Engineer: The target is a DNA-packaging protein from Eubacteriales, possibly just one domain of it.

Target sequence: MLEKIKLSMRITHNKLDYDISANIDACLCDLTRVGVVTAEKENDPLIIKSAELYCKWQYNYDGGAERYERAYVALRDSLSLCGDYNAK

Starting antibody Fv, numbered sequentially along each chain: VH: QVQLVQSGAEVKKPGSSVKVSCKASGGTLNEYPIGWVRQAPGQGLEWVGSVFPFRGSTNYARKFQGRVTITADKSSNIAYMELTSLRFEDTAVYYCARRERHKLGPGQGVRDQGMGVWGQGTTVTVSS VL: QSALTQPPSASGSPGQSVTISCTGTYNDGGDLDYVSWYQQHAGKVPKLMIFEVSKRPSGVPDRFSGSKSGNTASLTVSGLQAEDEADYYCSSIDLKDFAIVFGGGTKLTVL

This is the structural model for those sequences.
């Protein structure tokens, strides 16, 4: 997951790796808070996409923090309503 | 604010194991890296290992690899450190600490802020 | 005996400034962009004084400052007060394996 997020943000160095690793946990925690099942889904394309949007939001990627926040929230809330991703 | 409360002092024999708990109150552990740091009598701070609690990812100091297990229970807000095959030199105060994360300002991202919250420490004494 | 080298002691008179160094070795020093500094009074738990090289947590006086140059981070305590007498530890993060590194500590004496 970390390397995919770095690739999407065009990061080629390791200076943010510790911070991104902590933000992945924060993202998964927020997904779980709204009822998204994240256990064993760290390789799931939509869970990875959620973390990419979360990190682009948190680090103001290309100056687009507000746009990425809205996109993250929209995806998160959509997943909470999807039978393949929500808790029973 | 958040406090970390550790389990009580322990006296152990060589070759045994100890499991120290670290419970957060007034806050959560789940989205913060949790480190374990020990201090032998008259000595400096020594990192034992860390956990990213939500995913359970762990990192251990090389000298403890194979003897230490660090875990976190997301539902109870408790982190644990278990050290096995105890030796006399494992006598120390063991601290848990939460690494803080804080926004630096609008649009500046979230960066690690070091070990800002420490438990009170747990004295582990290894004696025969 | 950590990968971060600190002088074992430092001293100054009240009102003076003291600088404590923290030098990383090639493979063991960690990334100095993550340097944090901890104050520990005798018998007490460590307290975070500086993070990210030079930033202060809320409640830490501005007479505590941090910097780095090359492979050395520094903590400067200006306007020394008696209560500044403590042990001071630097710490960093090895970004290859996320290992946390501590310096050996510096005992600061206020004369």
């Amino acid at each position: 997951m970390l390397e995919k997020i770095k690739l999407s943000m065009r990061i080629t160095h390791n200076k943010l790796d510790y911070d991104i690793s902590a933000n992945i946990d924060a993202c998964l925690c927020d997904l779980t808070r709204v009822g998204v099942v994240t256990a064993e889904k760290e390789n799931d394309p939509l869970i990875i996409k959620s973390a990419e949007l979360y990190c682009k939001w948190q680090y103001n990627y290309d100056g687009g923090a507000e746009r990425y926040e809205r996109a993250y929230v929209a995806l998160r809330d959509s997943l909470s309503l999807c039978g393949d991703y929500n808790a029973k | 604010q958040v406090q970390l409360v550790q389990s009580g002092a322990e006296v152990k024999k060589p070759g045994s194991s100890v499991k120290v708990s670290c419970k957060a109150s007034g806050g959560t552990l789940n989205e913060y890296p949790i480190g374990w740091v020990r201090q032998a009598p008259g000595q400096g701070l020594e990192w034992v290992g860390s956990v990213f609690p939500f995913r359970g990812s762990t990192n251990y100091a090389r000298k403890f690899q194979g003897r230490v297990t660090i875990t976190a229970d997301k539902s109870s807000n408790i982190a644990y450190m278990e050290l096995t095959s105890l030796r006399f030199e494992d006598t120390a105060v063991y601290y848990c600490a939460r690494r803080e994360r804080h926004k630096l300002g609008p649009g500046q991202g979230v960066r690690d802020q070091g070990m800002g919250v420490w438990g009170q420490g747990t004295t582990v004494t290894v004696s025969s | 005996q950590s990968a971060l080298t600190q002088p074992p002691s430092a001293s100054g008179s009240p009102g003076q400034s003291v600088t404590i160094s923290c030098t990383g070795t090639y493979n063991d020093g960690g990334d100095l962009d993550y340097v944090s500094w901890y104050q520990q009074h005798a018998g007490k738990v460590p307290k975070l004084m500086i993070f990210e090289v030079s930033k202060r947590p809320s409640g830490v006086p501005d007479r505590f400052s941090g910097s780095k140059s090359g492979n050395t981070a520094s903590l400067t305590v200006s306007g020394l007060q008696a209560e500044d007498e403590a042990d001071y530890y630097c710490s960093s993060i090895d970004l290859k394996d996320f290992a946390i590194v501590f310096g050996g500590g510096t005992k600061l004496t206020v004369l």

Analyst: All the structures and outcomes here are computed predictions about the binding interface, not measurements.

Engineer: Heavy-chain Arg111, in CDR-H3, forms a salt bridge with target Asp19. Does changing arginine 111 to isoleucine reduce predicted affinity?

Analyst: Yes, sharply, and no reliable bound structure emerges. Isoleucine offers neither charge nor a hydrogen-bond donor, so Asp19 probably loses an important partner. The starting sequence remains our working design.

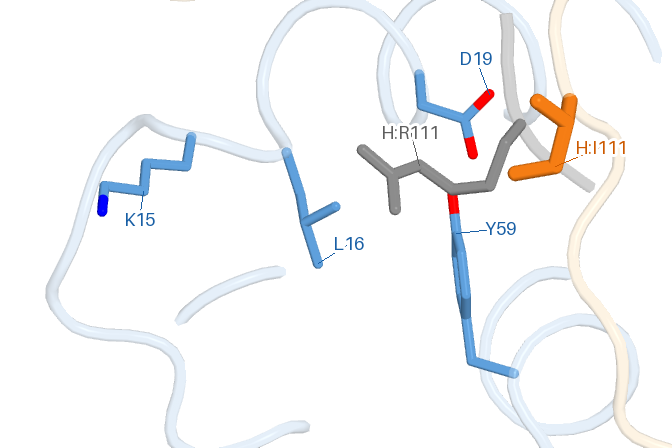
Heavy-chain arginine 111 to isoleucine near target Lys15, Asp19 and Tyr59, with the old side chain gray, the new one orange and target residues blue. These views use one predicted model apiece and draw its polar contacts as dashes; the discussion ignores those that don't recur across predictions.

Engineer: At the same salt bridge, would heavy-chain arginine 111 to histidine be preferred over the working design?

Analyst: No, neither is predicted to bind better, so arginine stays. His111 hydrogen-bonds to target Asp19 and rests against Tyr59. That suggests a suitable polar contact can stand in for the salt bridge.

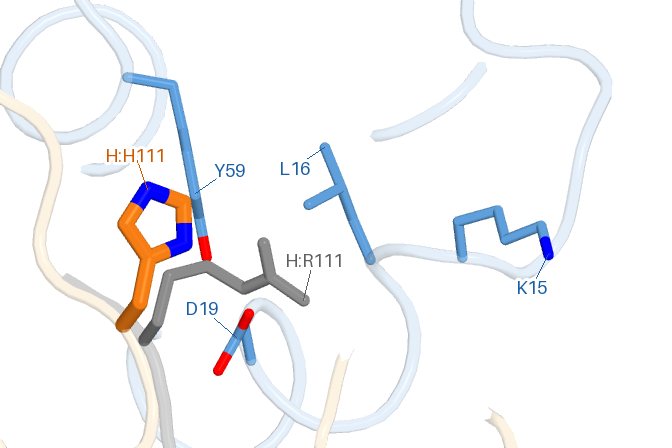
Heavy-chain arginine 111 to histidine near target Asp19 and Tyr59.

Engineer: Next come heavy-chain glycine 109 to tyrosine and light-chain phenylalanine 98 to tyrosine. Gly109 makes a backbone-to-backbone hydrogen bond with target Gln58, while Phe98, in CDR-L3, lies against target Asp17, Tyr18 and Ser21. Is my colleague right that this mutant binds more poorly?

Analyst: Yes, the prediction is much poorer, with no trustworthy pose, so neither is kept. Replacing glycine may strain the loop, or the added hydroxyl may crowd the light-chain contact; the effects cannot be separated.

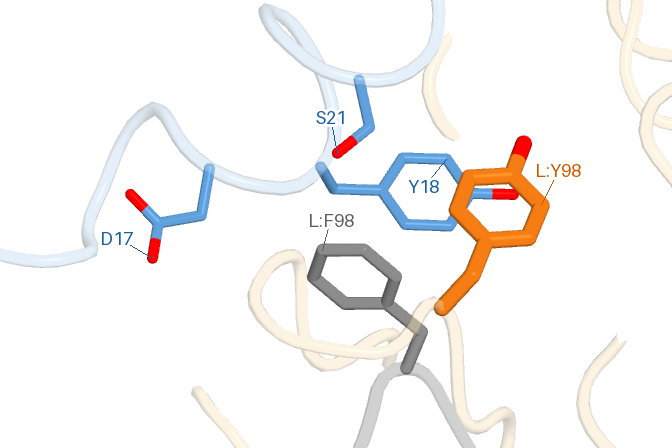
Light-chain phenylalanine 98 to tyrosine, overlaid on the earlier design's pose, near target Asp17, Tyr18 and Ser21.

Engineer: Take heavy-chain valine 110 to lysine with arginine 111 to asparagine. The Val110 backbone hydrogen-bonds to target Tyr59, and Arg111 pairs with target Asp19. Which ranks higher, mutant or working design?

Analyst: The working design is predicted to bind far more strongly, and it stays. The mutant's placement is uncertain. Asparagine may be too short to reach Asp19, though the lysine could also be responsible.

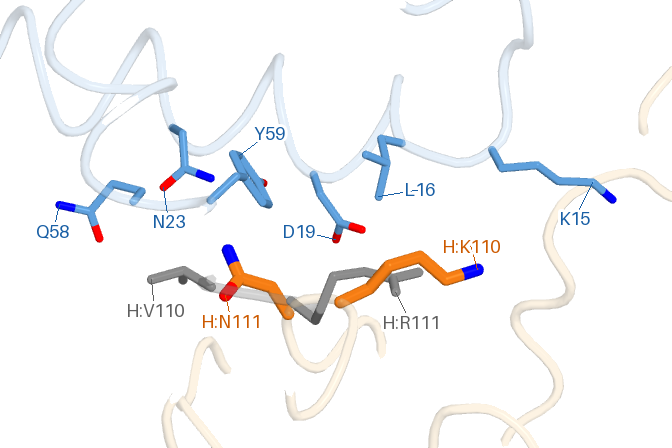
Heavy-chain valine 110 to lysine and arginine 111 to asparagine, overlaid on the earlier design's pose, near target Asp19, Asn23 and Tyr59.

Engineer: Heavy-chain Asn30, in CDR-H1, grazes target Asp25 and Cys29. Phe54, in CDR-H2, covers those plus Leu28 and Thr32, with a backbone hydrogen bond to Asp25. Following asparagine 30 to tyrosine and phenylalanine 54 to tyrosine, how does binding compare?

Analyst: It is predicted to be worse, so both are dropped. Tyr30 meets target Cys29, and Tyr54 keeps its packing and hydrogen-bonds to target Thr32, Thr38 and the Leu28 backbone. However, its bond to Asp25 goes, and heavy-chain Arg55 leaves target Glu42. The new bonds may not repay the cost of taking polar groups out of water.

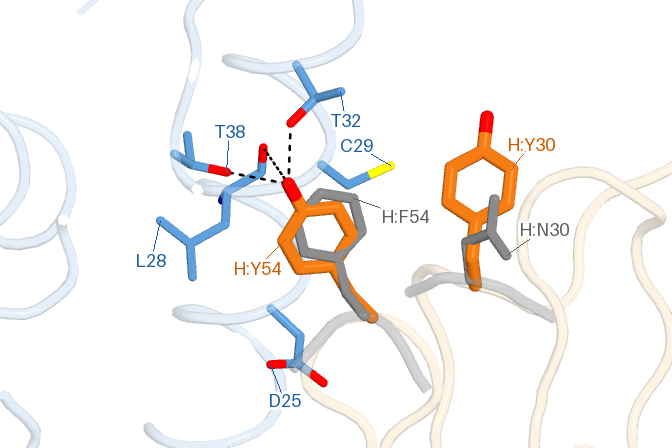
Heavy-chain asparagine 30 to tyrosine and phenylalanine 54 to tyrosine near target Asp25, Leu28, Cys29, Thr32 and Thr38.

Engineer: Now heavy-chain glutamate 31 to phenylalanine, heavy-chain valine 110 to isoleucine and light-chain isoleucine 100 to threonine. On the target, Glu31 touches Ala26, Val110 bonds to Tyr59 and Ile100 only brushes Tyr18. Should I expect a boost?

Analyst: Yes, a boost is predicted, and this becomes the working design. Phe31 lies against target Asp25 and Ala26, Ile110 packs against target Asn23 and bonds to it through its backbone, and Thr100 makes no lasting contact. Heavy-chain Arg101 also gains a salt bridge to Asp25. Removing a negative charge near Asp25 and adding nonpolar surface could both help, but no single substitution can be credited.

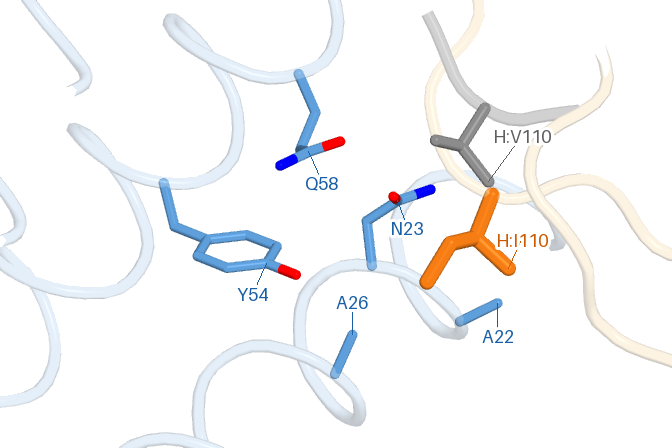
Heavy-chain valine 110 to isoleucine near target Ala22, Asn23, Ala26, Tyr54 and Gln58.

Engineer: Heavy-chain Gly107 and Gln108 skim target Gln58 and Tyr59, and light-chain Ile93 sits against target Tyr18. Do glycine 107 to tyrosine, glutamine 108 to histidine and isoleucine 93 to methionine together reduce affinity?

Analyst: Yes, predicted affinity falls steeply, so none is kept. Without a dependable pose the cause is unclear, although two new rings might distort CDR-H3.

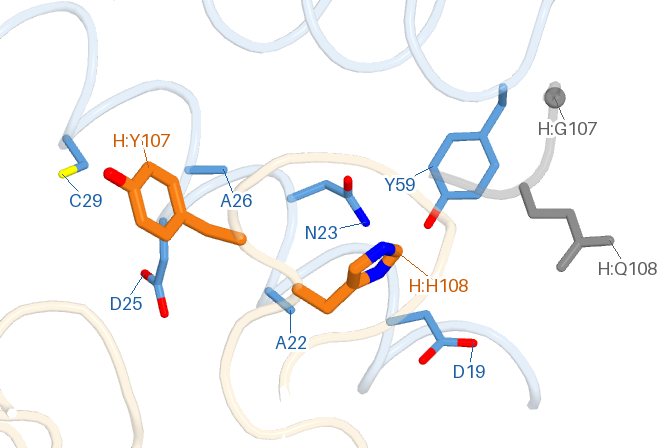
Heavy-chain glycine 107 to tyrosine and glutamine 108 to histidine, overlaid on the earlier design's pose, near target Asn23, Ala26 and Tyr59.

Engineer: Heavy-chain Arg99, at the base of CDR-H3, hydrogen-bonds to target Tyr18. Would arginine 99 to methionine be preferred?

Analyst: No, the working design is predicted to bind better and is retained. Met99 only grazes Tyr18, and light-chain Tyr34 loses its bond to the target Lys15 backbone. Giving up arginine's hydrogen bond probably costs something in this setting.

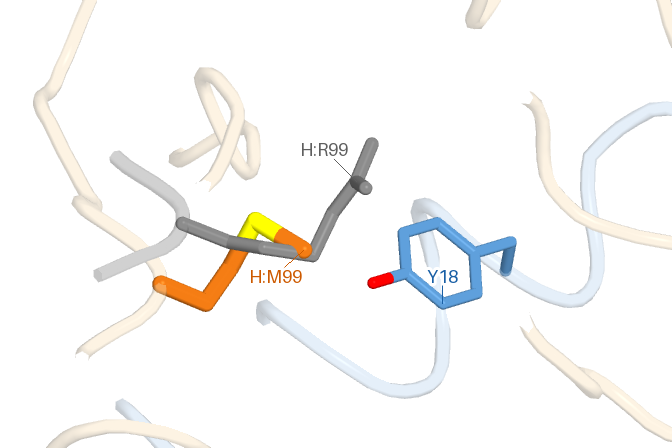
Heavy-chain arginine 99 to methionine beside target Tyr18.

Engineer: Heavy-chain Pro33, in CDR-H1, now has no consistent target contact. My colleague thinks proline 33 to lysine weakens binding. Is that true?

Analyst: The prediction agrees, so the working design stands. Lys33 merely brushes target Tyr18 and Asp25. Heavy-chain Arg55 gains a salt bridge to target Glu42, but heavy-chain Phe31 leaves Asp25 and Ala26, and Arg99 loses its bond to Tyr18. The rearrangement seems to cost more than it returns.

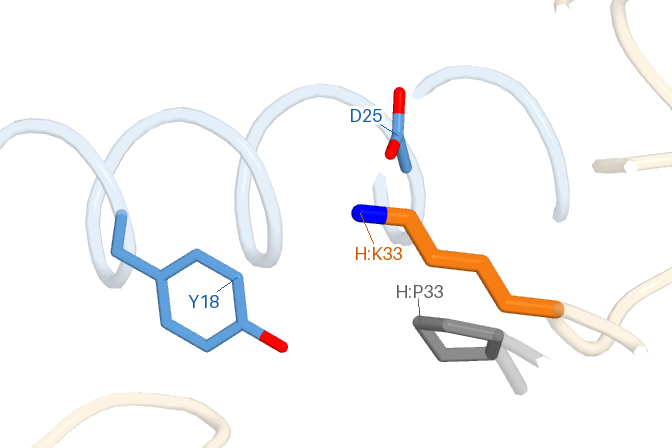
Heavy-chain proline 33 to lysine near target Tyr18 and Asp25.

Engineer: Combine heavy-chain proline 33 to lysine with phenylalanine 54 to leucine, where the ring covers target Leu28, Cys29 and Thr32. How does that rank against the working design?

Analyst: The mutant appears stronger in the prediction and becomes the working design. Leu54 covers the same three residues, and heavy-chain Phe31 shifts onto Cys29 and Thr32, while Arg99 again loses its Tyr18 bond. Since lysine alone is unfavorable, leucine makes the difference, at least alongside Lys33. Its smaller size may leave room for Phe31.

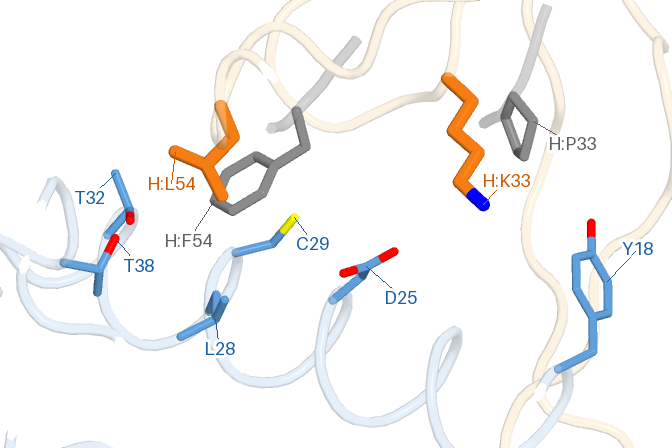
Heavy-chain proline 33 to lysine and phenylalanine 54 to leucine near target Tyr18, Asp25, Leu28, Cys29 and Thr32.

Engineer: With heavy-chain Phe31 now on target Cys29 and Thr32, how does binding compare following phenylalanine 31 to tryptophan?

Analyst: It is predicted to be much worse, so phenylalanine stays. Trp31 keeps Cys29 but loses Thr32. Heavy-chain Phe52 also leaves Cys29, and Ile110 leaves target Gln58. The larger ring probably fits poorly and displaces its neighbors.

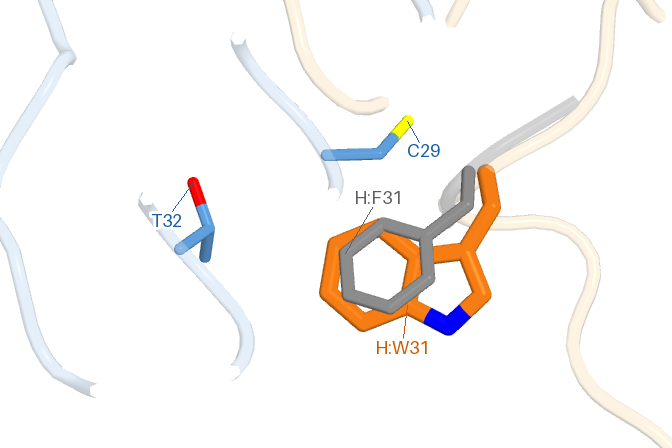
Heavy-chain phenylalanine 31 to tryptophan near target Cys29 and Thr32.

Engineer: Consider heavy-chain arginine 111 to glutamate, with light-chain tyrosine 34 to proline and isoleucine 93 to leucine. Arg111 pairs with target Asp19; Tyr34, in CDR-L1, hydrogen-bonds to Asp19; and both Tyr34 and Ile93 touch target Tyr18. Should I expect a boost?

Analyst: No, expect a large decline, with no credible pose, so all are discarded. Glutamate would likely repel Asp19, and proline removes another of its partners, though the blame cannot be apportioned.

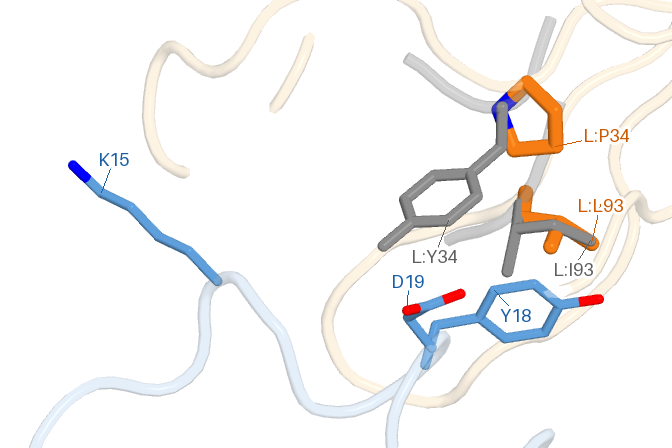
Light-chain tyrosine 34 to proline and isoleucine 93 to leucine near target Lys15, Tyr18 and Asp19.

Engineer: Does light-chain tyrosine 34 to leucine alone, at that contact with target Tyr18 and Asp19, reduce affinity?

Analyst: No, predicted affinity is about the same, and tyrosine is retained. Leu34 keeps the Tyr18 contact but loses Asp19. That hydrogen bond seems dispensable, perhaps because heavy-chain Arg111 still serves Asp19.

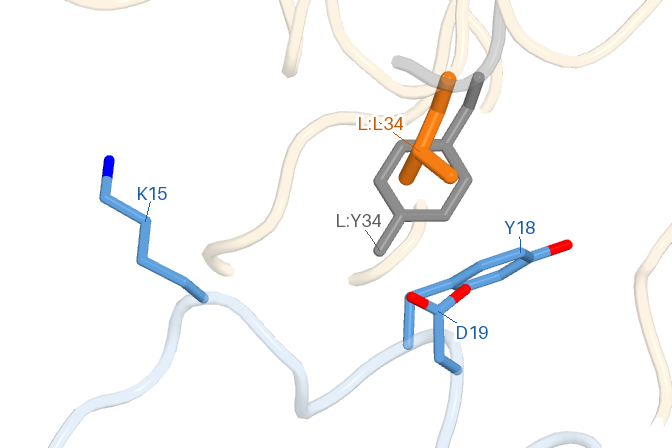
Light-chain tyrosine 34 to leucine near target Lys15, Tyr18 and Asp19.

Engineer: Heavy-chain Asp112, in CDR-H3, lies against target Tyr18 and hydrogen-bonds to it. Would aspartate 112 to asparagine be preferred?

Analyst: No, the working design is predicted to bind far better and stays. The mutant has no well-defined pose, so contacts cannot explain why so small a change matters. Aspartate might help hold this arginine-rich loop in shape.

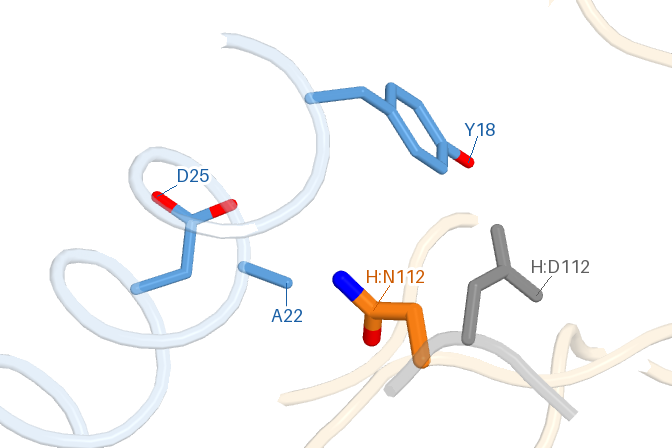
Heavy-chain aspartate 112 to asparagine, overlaid on the earlier design's pose, near target Tyr18, Ala22 and Asp25.

Engineer: Heavy-chain Lys103 grazes target Trp57 and Gln58. Ile110 now packs against target Ala26, Tyr54 and Gln58, with a backbone bond to Asn23. Is my colleague right that lysine 103 to glutamate plus isoleucine 110 to valine binds more poorly?

Analyst: Yes, much more poorly in the prediction, so neither is adopted. Glu103 has no stable contact, and Val110 keeps only Ala26. Isoleucine's extra carbon may help fill this site, but the charge reversal could matter too.

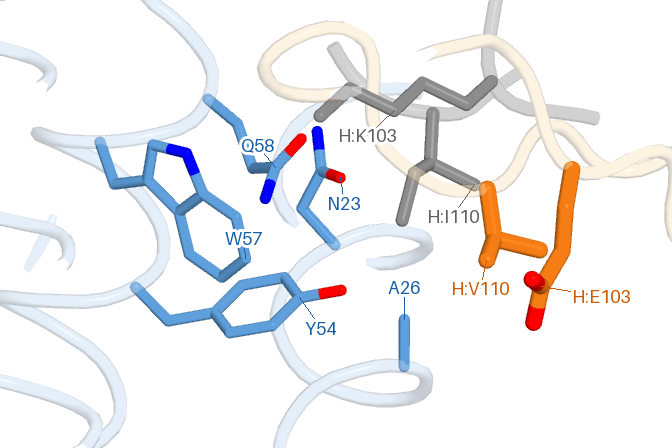
Heavy-chain lysine 103 to glutamate and isoleucine 110 to valine near target Asn23, Ala26, Tyr54, Trp57 and Gln58.

Engineer: Heavy-chain Arg111 still pairs with target Asp19. Rank arginine 111 to leucine against the working design.

Analyst: The working design is predicted to be far stronger and is kept. As with isoleucine, the mutant finds no convincing pose. Since histidine is tolerated earlier, the likely requirement is a polar group that reaches Asp19.

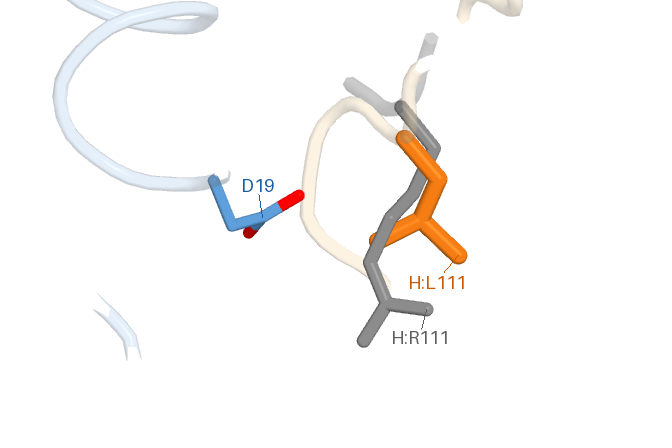
Heavy-chain arginine 111 to leucine beside target Asp19.

Engineer: Heavy-chain Arg99 now only skims target Tyr18. Following arginine 99 to methionine in this background, how does binding compare?

Analyst: It is predicted to be better, making this the working design. Met99 also just skims Tyr18, while heavy-chain Asp112 now bonds to Tyr18 through its backbone and sits near the like-charged target Asp25. Earlier, this substitution sacrifices a hydrogen bond; here that bond is already gone. Methionine may relieve an unrewarded charge close to heavy-chain Lys33.

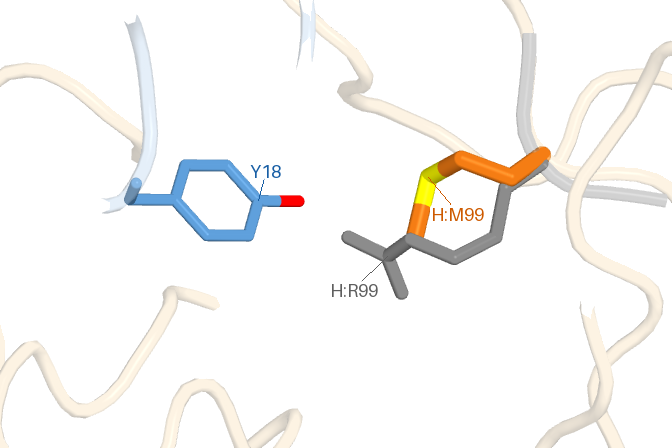
Heavy-chain arginine 99 to methionine beside target Tyr18.

Engineer: Besides that backbone bond and its proximity to target Asp25, heavy-chain Asp112 touches target Ala22. Should I expect aspartate 112 to proline to boost binding?

Analyst: No, expect a decline, so aspartate stays. Pro112 rests against target Tyr18 and Ala22, but the backbone bond disappears and heavy-chain Ile110 leaves target Tyr54. Both uncharged replacements fare worse, so aspartate's possible role in shaping the loop may outweigh any repulsion.

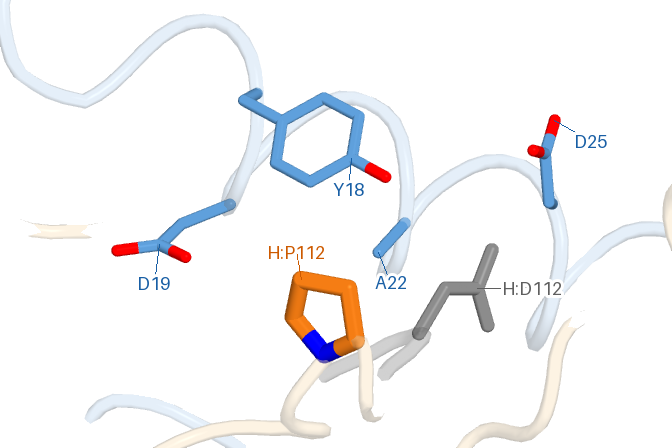
Heavy-chain aspartate 112 to proline near target Tyr18, Asp19, Ala22 and Asp25.

Engineer: Which design is best overall?

Analyst: The working design with heavy-chain Phe31, Lys33, Leu54, Met99 and Ile110, plus light-chain Thr100. It is predicted to bind far better than the start, with a confidently modelled interface.

Final sequence: VH: QVQLVQSGAEVKKPGSSVKVSCKASGGTLNFYKIGWVRQAPGQGLEWVGSVFPLRGSTNYARKFQGRVTITADKSSNIAYMELTSLRFEDTAVYYCARMERHKLGPGQGIRDQGMGVWGQGTTVTVSS VL: QSALTQPPSASGSPGQSVTISCTGTYNDGGDLDYVSWYQQHAGKVPKLMIFEVSKRPSGVPDRFSGSKSGNTASLTVSGLQAEDEADYYCSSIDLKDFATVFGGGTKLTVL

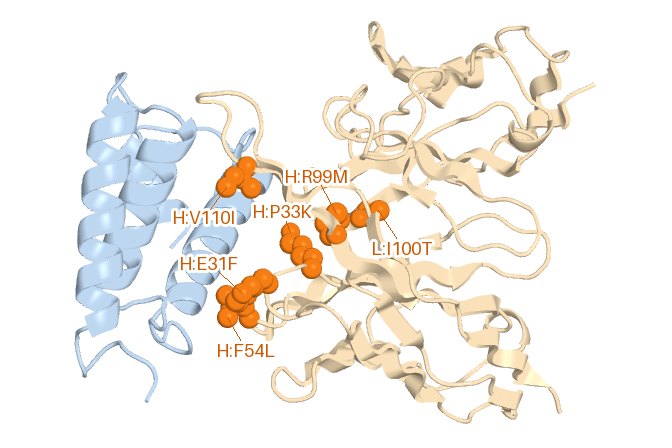
The whole final complex, with the target pale blue, the binder pale orange and side chains that differ from the start as orange spheres.

Engineer: What does this target want from a binder?

Analyst: The predictions favor polar partners for its acidic residues: arginine or histidine at heavy-chain 111 for target Asp19, with heavy-chain Arg55 bridging target Asp25 and Glu42. They favor moderately sized nonpolar side chains over target Leu28, Cys29 and Thr32, supplied by heavy-chain Phe31, Phe52 and Leu54. Target Tyr18 is covered by light-chain Ile93, Leu95, Phe98 and either tyrosine or leucine at 34.

In CDR-H3, the favored design keeps Gly109 bonded to target Gln58, Ile110 against target Ala26, Tyr54 and Gln58, and aspartate at 112. Methionine at heavy-chain 99 is favored only in the background where arginine has lost its hydrogen bond.

The predictions argue against aliphatic residues at heavy-chain 111, tryptophan at 31, and asparagine or proline at 112. An acid facing target Asp19 and bulky replacements for the CDR-H3 glycines also look risky, though that evidence comes only from combined substitutions.